The target is a peptidase S24-like protein from Plasticicumulans acidivorans, possibly just one domain of it.

Target sequence: MTPRFRDGELIFVDPQRDARHGDFVVVRLAGGEVLLRELLIEAGLRMLRATHPDWPAPLRTLDASDTLVGVVIARLERF

Starting antibody Fv, numbered sequentially along each chain: VH: EVQLVQSGPEVKKPGASIKVSCRASGYTFSDLVITWVRQAPGQGLEWMGWIILKSGNTNSAQKFQGRVTMTTDTSTSTAYMEVRSLRSDDTAVYYCARWHLYYYYEEYRDYWGQGTLVTVSS VL: DIVMTQSPLSLPVTLGQPASISCRSSRGPENSNVEPLLNWFQQRPGQSPRRLIHNISDRDSGVPDRFSGSGSRTDFTLKISRVEAEDVGVYYCMQSDDPPATFGQGTKVEIK

The predicted pose of the binder on its target:
């Protein structure tokens, strides 16, 4: 399970920007869980990849019931 | 090591069907998607579609819809592709491939089966 | 369907010399804000294909740095800075933005 946030880390999300292959996106799952993932789009297949290389989570296909909240456009680390 | 091993070559008559298998080994269970590509003798590559192993969800090129069925058996980590109503222009090497990569031990690398020659002749 | 057109289709090269292969798509991605998913594959004689480049310019693991990809929108190029004997084979570009994914016709690289 990828960590959701670190203390002091902020992300800026644009809900109007079309998501592209390789973007980081915020997705709300049908059960209400919110994920931050890398979006992969290949030949009509939309997939979510974990954002941390040490976190062994499977590649997850984007389901019709999932909501793409927006594209991450900036990250701000707090000291 | 990751391997995709396909079923052996086959000769079929027009109108018959063929089911090609693709067994994945060396994977963690997190591998989810198999892509099928074919290549007629002396010709280029043609994408056929993909299947999500866990769910069985597929997408295929419209020219194959109605004639091609892709399925999975998760207990054996095997993907199948069946082509019905075979024609002579279906003669090709059929490849399965995994193009999608995973996590903390992954390198950005595709994996292909060895190919299955299907010959359709009268 | 998006048609991918390669040029040249046959490319005889001298060992140690550069080679360049062009690929043009019939249209850009349907979503104009998305960069094309353009891949390059190599198929050596008698072998299964192997991806060399993904996302226009990113080399796959283990691919020598003499291979480079470039381009944008509808025009793409694969370059081999110094051709080696092992580079003989057929090279394909492929777009995977819209289904069906489509390959170019292939460019046969051979040593003259």
């Amino acid at each position: 399970m990828t960590p959701r946030f670190r203390d002091g880390e902020l992300i800026f999300v644009d809900p109007q920007r079309d998501a592209r292959h390789g973007d980081f996106v915020v997705v709300r799952l049908a059960g209400g869980e919110v994920l931050l993932r890398e979006l992969l789009i290949e030949a009509g297949l939309r997939m979510l990849r974990a954002t941390h290389p040490d976190w062994p989570a499977p590649l997850r296909t984007l389901d019709a019931s999932d909501t793409l909240v927006g594209v991450v456009i900036a990250r701000l680390e707090r000291f | 090591e990751v391997q995709l091993v396909q079923s052996g070559p086959e000769v079929k008559k027009p109108g018959a069907s063929i089911k090609v298998s693709c067994r994945a080994s060396g994977y963690t269970f997190s591998d989810l998607v198999i892509t099928w590509v074919r290549q007629a003798p002396g010709q280029g590559l043609e994408w056929m579609g993909w299947i999500i192993l866990k769910s069985g969800n597929t997408n295929s090129a419209q020219k194959f819809q109605g004639r091609v069925t892709m399925t999975t058996d998760t207990s054996t980590s095997t993907a199948y592709m069946e082509v019905r109503s075979l024609r002579s222009d279906d003669t090709a090497v059929y490849y399965c491939a995994r193009w999608h990569l995973y996590y903390y031990y992954e390198e950005y690398r595709d994996y292909w089966g060895q190919g299955t020659l299907v010959t359709v002749s009268s | 369907d998006i048609v991918m057109t390669q040029s040249p289709l046959s490319l005889p090269v001298t060992l140690g010399q550069p080679a360049s292969i062009s690929c043009r798509s019939s249209r850009g991605p349907e979503n104009s804000n998305v960069e094309p998913l353009l891949n390059w594959f190599q198929q050596r004689p008698g072998q299964s294909p192997r991806r060399l480049i993904h996302n226009i310019s990113d080399r796959d693991s283990g691919v020598p740095d003499r291979f480079s990809g470039s381009g944008s929108r509808t025009d793409f190029t694969l370059k081999i800075s110094r051709v080696e004997a092992e580079d003989v084979g057929v090279y394909y570009c492929m777009q995977s933005d819209d289904p069906p994914a489509t390959f170019g016709q292939g460019t046969k690289v051979e040593i003259k």

All structures and outcomes here are a model's predictions, plausible but never measured.

Problem: What does heavy Y103N + Y104S, in CDR-H3, do to the starting design?

Solution: It underperforms in silico. Heavy Tyr103 originally rests against target Ala57 and Pro58, and heavy Tyr104 against target Pro53 and Pro56. The variant cannot be placed reliably, but small polar side chains probably cover these prolines less well than aromatic rings.

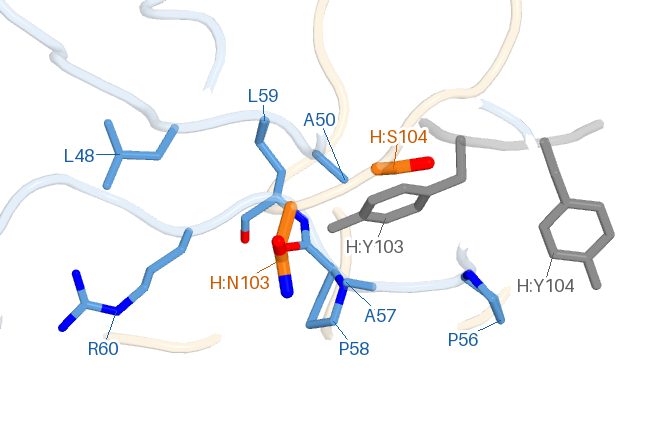
Heavy Y103N + Y104S overlaid on the earlier pose near target Pro56, Ala57 and Pro58, with old side chains gray, new ones orange and target residues blue. Each close-up shows one of several predicted models, with close polar atoms joined by dashes; the text counts only contacts that most of the models share.

Problem: How does heavy Y104F + light L37A compare with the start?

Solution: This is a poorer predicted binder, with an uncertain pose. Phenylalanine keeps the ring at heavy 104, while alanine removes most of light Leu37, the CDR-L1 side chain touching target His21 and Glu42. Either change could be responsible.

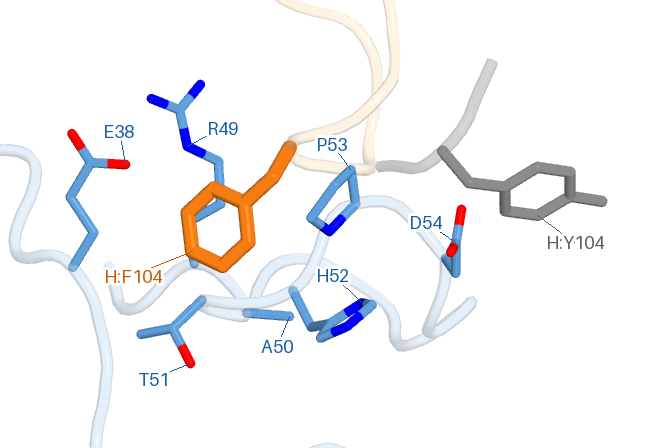
Heavy Y104F overlaid on the earlier pose near target His52 and Pro53.

Problem: What happens with light P99G, in CDR-L3?

Solution: The prediction is about level, so the start remains the current lead. Light Pro99 lies against target Ala43 and Gly44, whereas glycine only grazes Ala43. Heavy Asn59 gains a hydrogen bond to the target Ala43 backbone, and heavy Tyr104 leaves target Pro53. The proline ring seems dispensable.

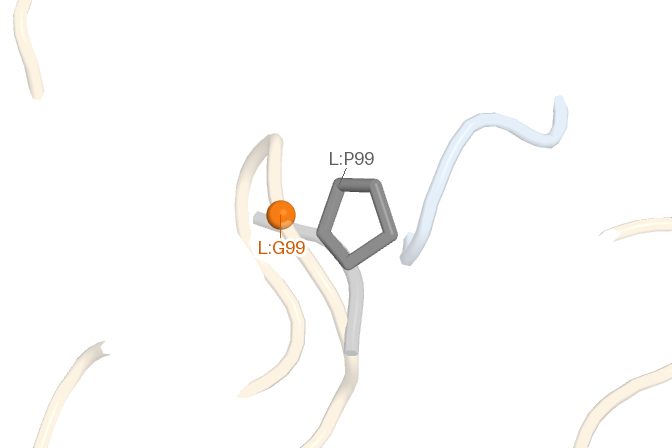
Light P99G, with the old binder overlaid on the new pose and no target residue near enough to draw.

Problem: What comes of heavy E106W + light N33I?

Solution: The design performs much like the current lead and is set aside. Neither original residue, in CDR-H3 and CDR-L1 respectively, holds a steady target contact. The new pose is too uncertain to show whether the hydrophobic replacements find any.

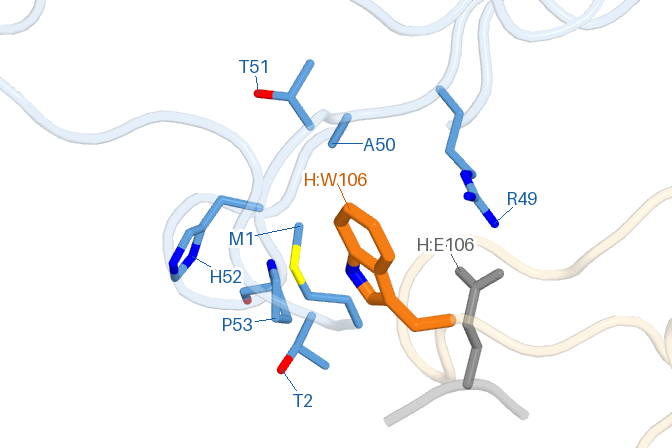
Heavy E106W near target Arg49, His52 and Pro53.

Problem: How does heavy W50Y + light L37F fare?

Solution: It underperforms the current lead in silico. Heavy Trp50, in CDR-H2, hydrogen-bonds to the target Ala43 backbone and leans on target Leu45. Tyrosine may not reproduce that geometry, or phenylalanine may suit target His21 and Glu42 less well than light Leu37. No dependable pose emerges to help decide.

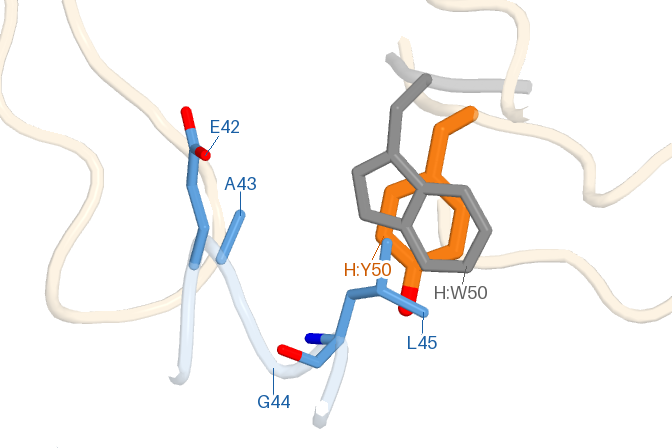
Heavy W50Y near target Ala43 and Leu45.

Problem: What is the effect of heavy H100T + light D97P, both in CDR3 loops?

Solution: Predicted binding is essentially unchanged, and the pair is dropped. Heavy His100 hydrogen-bonds to target Glu42 and touches Met47, while threonine makes no lasting contact. Light Asp97 only brushes target Ala43, while proline forms a backbone-to-backbone hydrogen bond with target Gly44. The loss and gain may cancel.

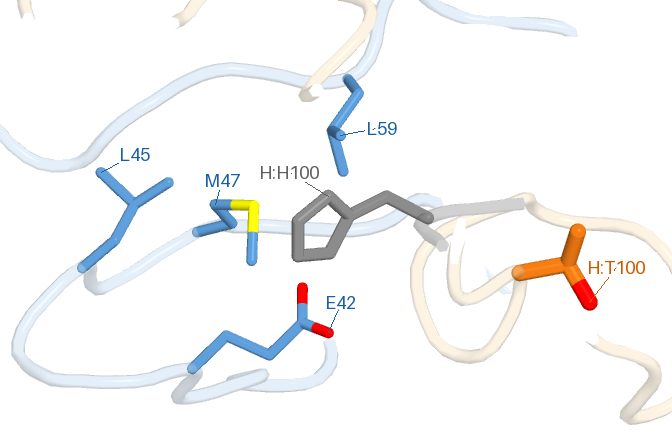
Heavy H100T near target Glu42 and Met47.

Problem: Where does light L37Y + P99A stand?

Solution: It outperforms the start in silico and becomes the current lead. Like the leucine, light Tyr37 touches target His21, but it also hydrogen-bonds to it and exchanges contact with target Glu42 for Ile41. Light Ala99 only skims target Ala43 and Gly44, and heavy Trp50 gains a bond to the target Glu42 backbone. Tyrosine offers a hydroxyl that leucine, alanine and phenylalanine lack, a plausible advantage, though neither change is tested alone.

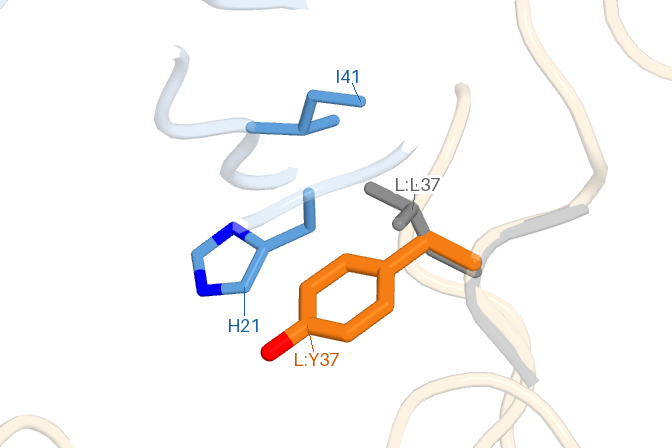
Light L37Y near target His21 and Ile41, with the old binder overlaid on the new pose.

Problem: What follows from light N55M + S96Y?

Solution: The result is a far poorer predicted binder. In the current lead, light Asn55 of CDR-L2 touches target Arg20 and His21 and hydrogen-bonds to the His21 backbone. Light Ser96 of CDR-L3 pairs its backbone with that of target Ala43. Methionine lacks asparagine's amide, and tyrosine may crowd a close backbone approach, but an unreliable pose leaves both explanations tentative.

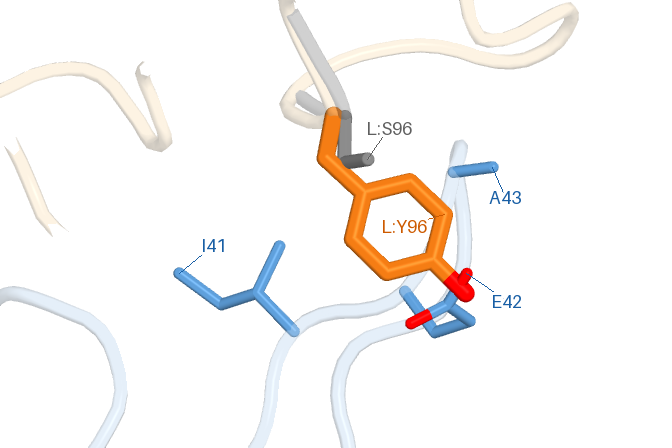
Light S96Y overlaid on the earlier pose near target Ile41, Glu42 and Ala43.

Problem: How does heavy H100Q + light D97S perform?

Solution: It is a better predicted binder and takes over as the current lead. Heavy His100 touches target His21 and bonds to Glu42, whereas glutamine has no stable contact at this stage. Light Ser97 keeps the aspartate's backbone bond to target Gly44. The pose shifts, bringing heavy Leu101 against target His21 and Glu42, with a backbone hydrogen bond to His21. The benefit may come from this repositioning.

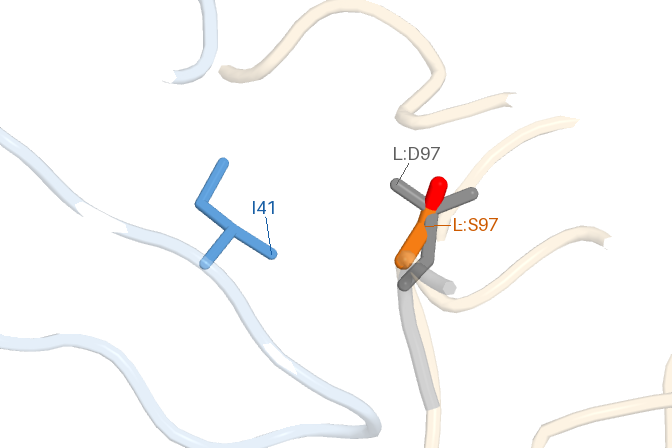
Light D97S near target Ile41.

Problem: What does heavy Y108F, in CDR-H3, do?

Solution: In silico, it underperforms the current lead. Heavy Tyr108 hydrogen-bonds to target His21, and phenylalanine has no steady contact. Since only the hydroxyl is removed, that bond probably matters.

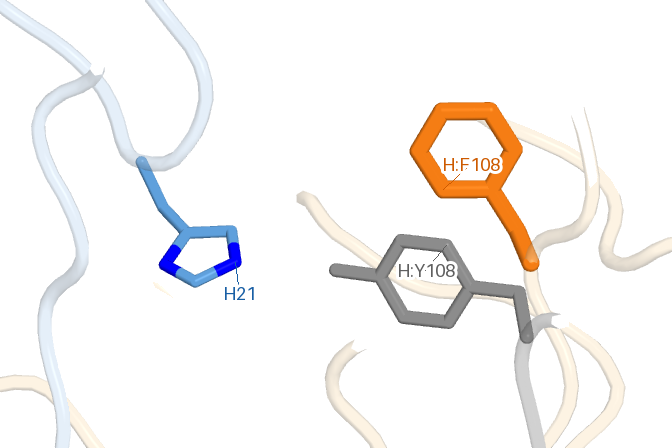
Heavy Y108F near target His21.

Problem: How does light A99H compare?

Solution: It is a poorer predicted binder. Histidine, like alanine, only grazes target Ala43 and Gly44. Light Ser96 gains a backbone bond to Gly44 and light Ala101 settles against Ala43, but heavy Trp50 loses its bonds to the target Glu42 and Ala43 backbones, and light Asn55 its bond to target Arg20. A side chain larger than glycine, alanine or proline may disturb its neighbors here.

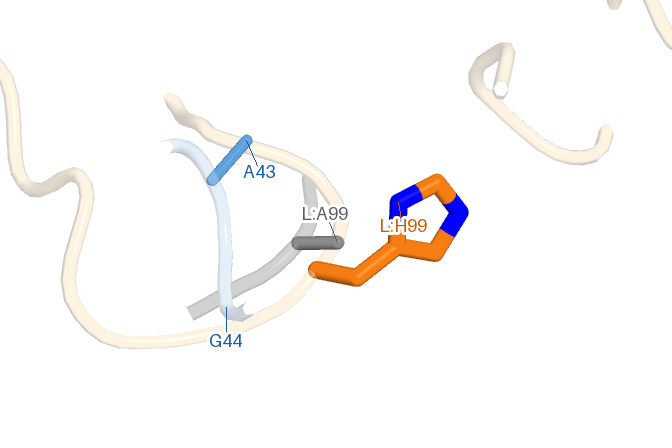
Light A99H near target Ala43 and Gly44.

Problem: What happens with heavy L101P, in CDR-H3?

Solution: This design outperforms in silico and is the new current lead. Heavy Leu101 touches target His21, Leu40 and Glu42, with a backbone bond to His21. Proline instead sits against target Leu40 and Arg49, which heavy Tyr102 leaves.

As the pose shifts, heavy Asp31 bonds to the target Thr61 backbone, heavy Gln100 bonds to the target Ile41 backbone, and heavy Val33 meets target Leu45. Light Asn33 loses its backbone bond to target Ala19. Proline's restricted backbone may favor a loop shape that seats the heavy chain better.

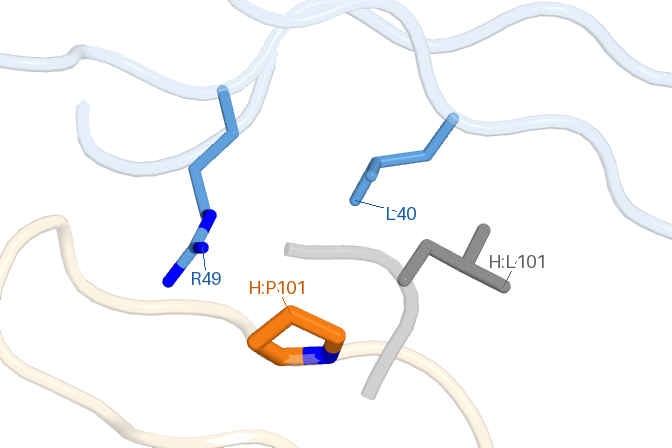
Heavy L101P near target Leu40 and Arg49, with the old binder overlaid on the new pose.

Problem: What comes of heavy Y103K + Y104F?

Solution: The pair underperforms in silico. Heavy Lys103 keeps the tyrosine's backbone bond to target Arg49 but loses its contact with Pro58. Heavy Phe104 stays on target His52 and Pro53, trading Ala50 for Thr51.

Heavy Pro101 and light Asn33 gain backbone bonds, but heavy Asp31, Pro101 and Tyr102 lose contacts with target Thr61, Leu40 and Pro58 respectively. Light Glu35 also approaches the like-charged target Asp18. Uncovering Pro58 is one plausible cost among several.

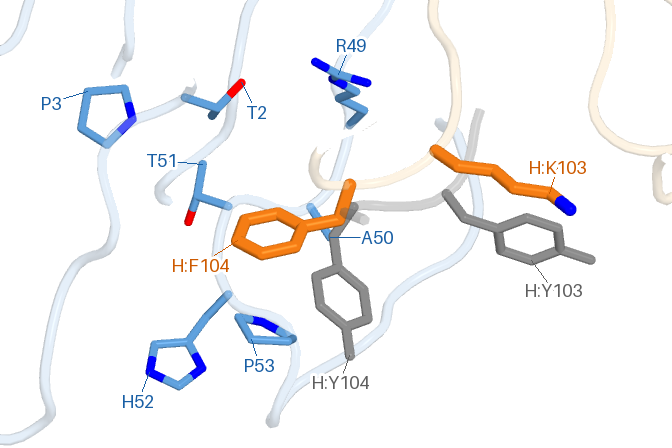
Heavy Y103K + Y104F near target Arg49, His52 and Pro53.

Problem: How does light A101M, in CDR-L3, fare?

Solution: It underperforms by a wide margin in silico. Alanine only brushes target Ala43, while methionine presses against both Glu42 and Ala43. Heavy Trp99 and Tyr104 gain contacts, but light Val34 leaves target Asp18 and light Asn55 loses its hold on target His21. The extra bulk may lever the light chain away from these partners.

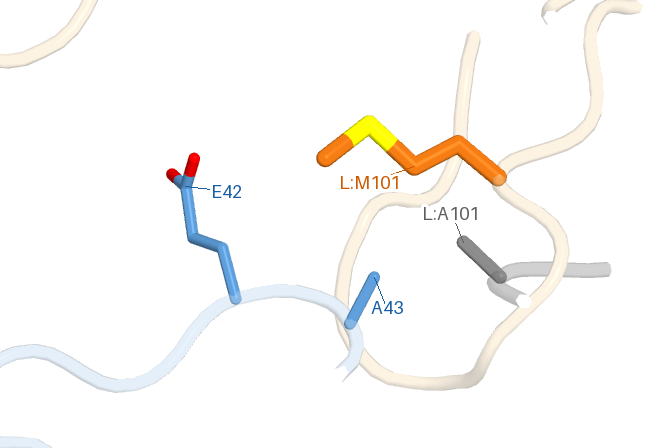
Light A101M near target Glu42 and Ala43.

Problem: What is the effect of heavy Y103K + light A101K?

Solution: This is a much poorer predicted binder, and its placement is uncertain. Lysine replaces both the heavy-chain ring on target Pro58 and the small light-chain residue beside target Ala43. Crowding at light 101 would agree with the methionine result, though both changes may contribute.

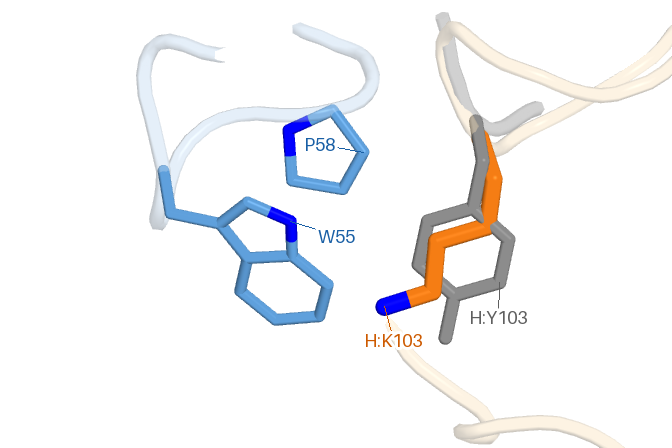
Heavy Y103K overlaid on the earlier pose near target Trp55 and Pro58.

The best design overall carries heavy H100Q + L101P and light L37Y + D97S + P99A. It is a far better predicted binder than the start, with moderate confidence in its modelled interface.

Final sequence: VH: EVQLVQSGPEVKKPGASIKVSCRASGYTFSDLVITWVRQAPGQGLEWMGWIILKSGNTNSAQKFQGRVTMTTDTSTSTAYMEVRSLRSDDTAVYYCARWQPYYYYEEYRDYWGQGTLVTVSS VL: DIVMTQSPLSLPVTLGQPASISCRSSRGPENSNVEPYLNWFQQRPGQSPRRLIHNISDRDSGVPDRFSGSGSRTDFTLKISRVEAEDVGVYYCMQSSDAPATFGQGTKVEIK

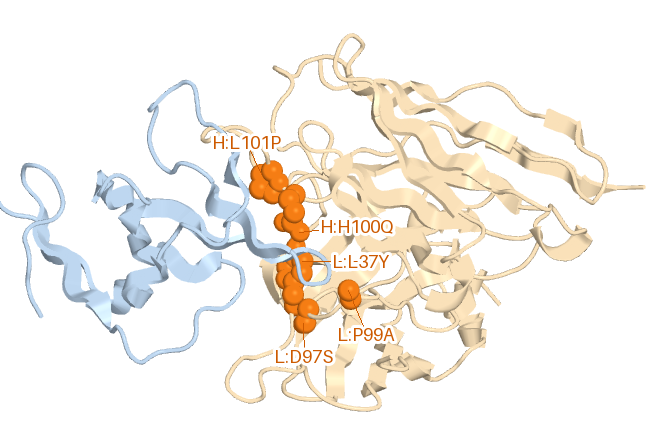
The final complex, with the target pale blue, the binder pale orange and side chains that differ from the start as orange spheres.

The predictions favor a binder that follows the target backbone from Ile41 to Gly44, hydrogen-bonding through heavy Gln100, heavy Trp50 and the backbones of light Ser96 and Ser97. Small residues at light 99 and 101 appear to leave room for this approach. Around target His21, they favor hydrogen-bonding side chains: heavy Tyr108, whose hydroxyl is tested directly, light Asn55 and possibly light Tyr37.

Heavy Pro101 is favored against target Leu40 and Arg49, with the rings of heavy Tyr102, Tyr103 and Tyr104 covering the surface around target Pro58 and Pro53. Heavy Val33, Trp50 and Ile52 give target Leu45 nonpolar partners, and heavy Asp31 bonds to target Thr61.

The models argue against bulk at light 99 or 101 and against removing the heavy Tyr108 hydroxyl. On weaker evidence from paired changes, they also discourage replacing heavy Trp50, Tyr103 or Tyr104, or light Asn55 or Ser96.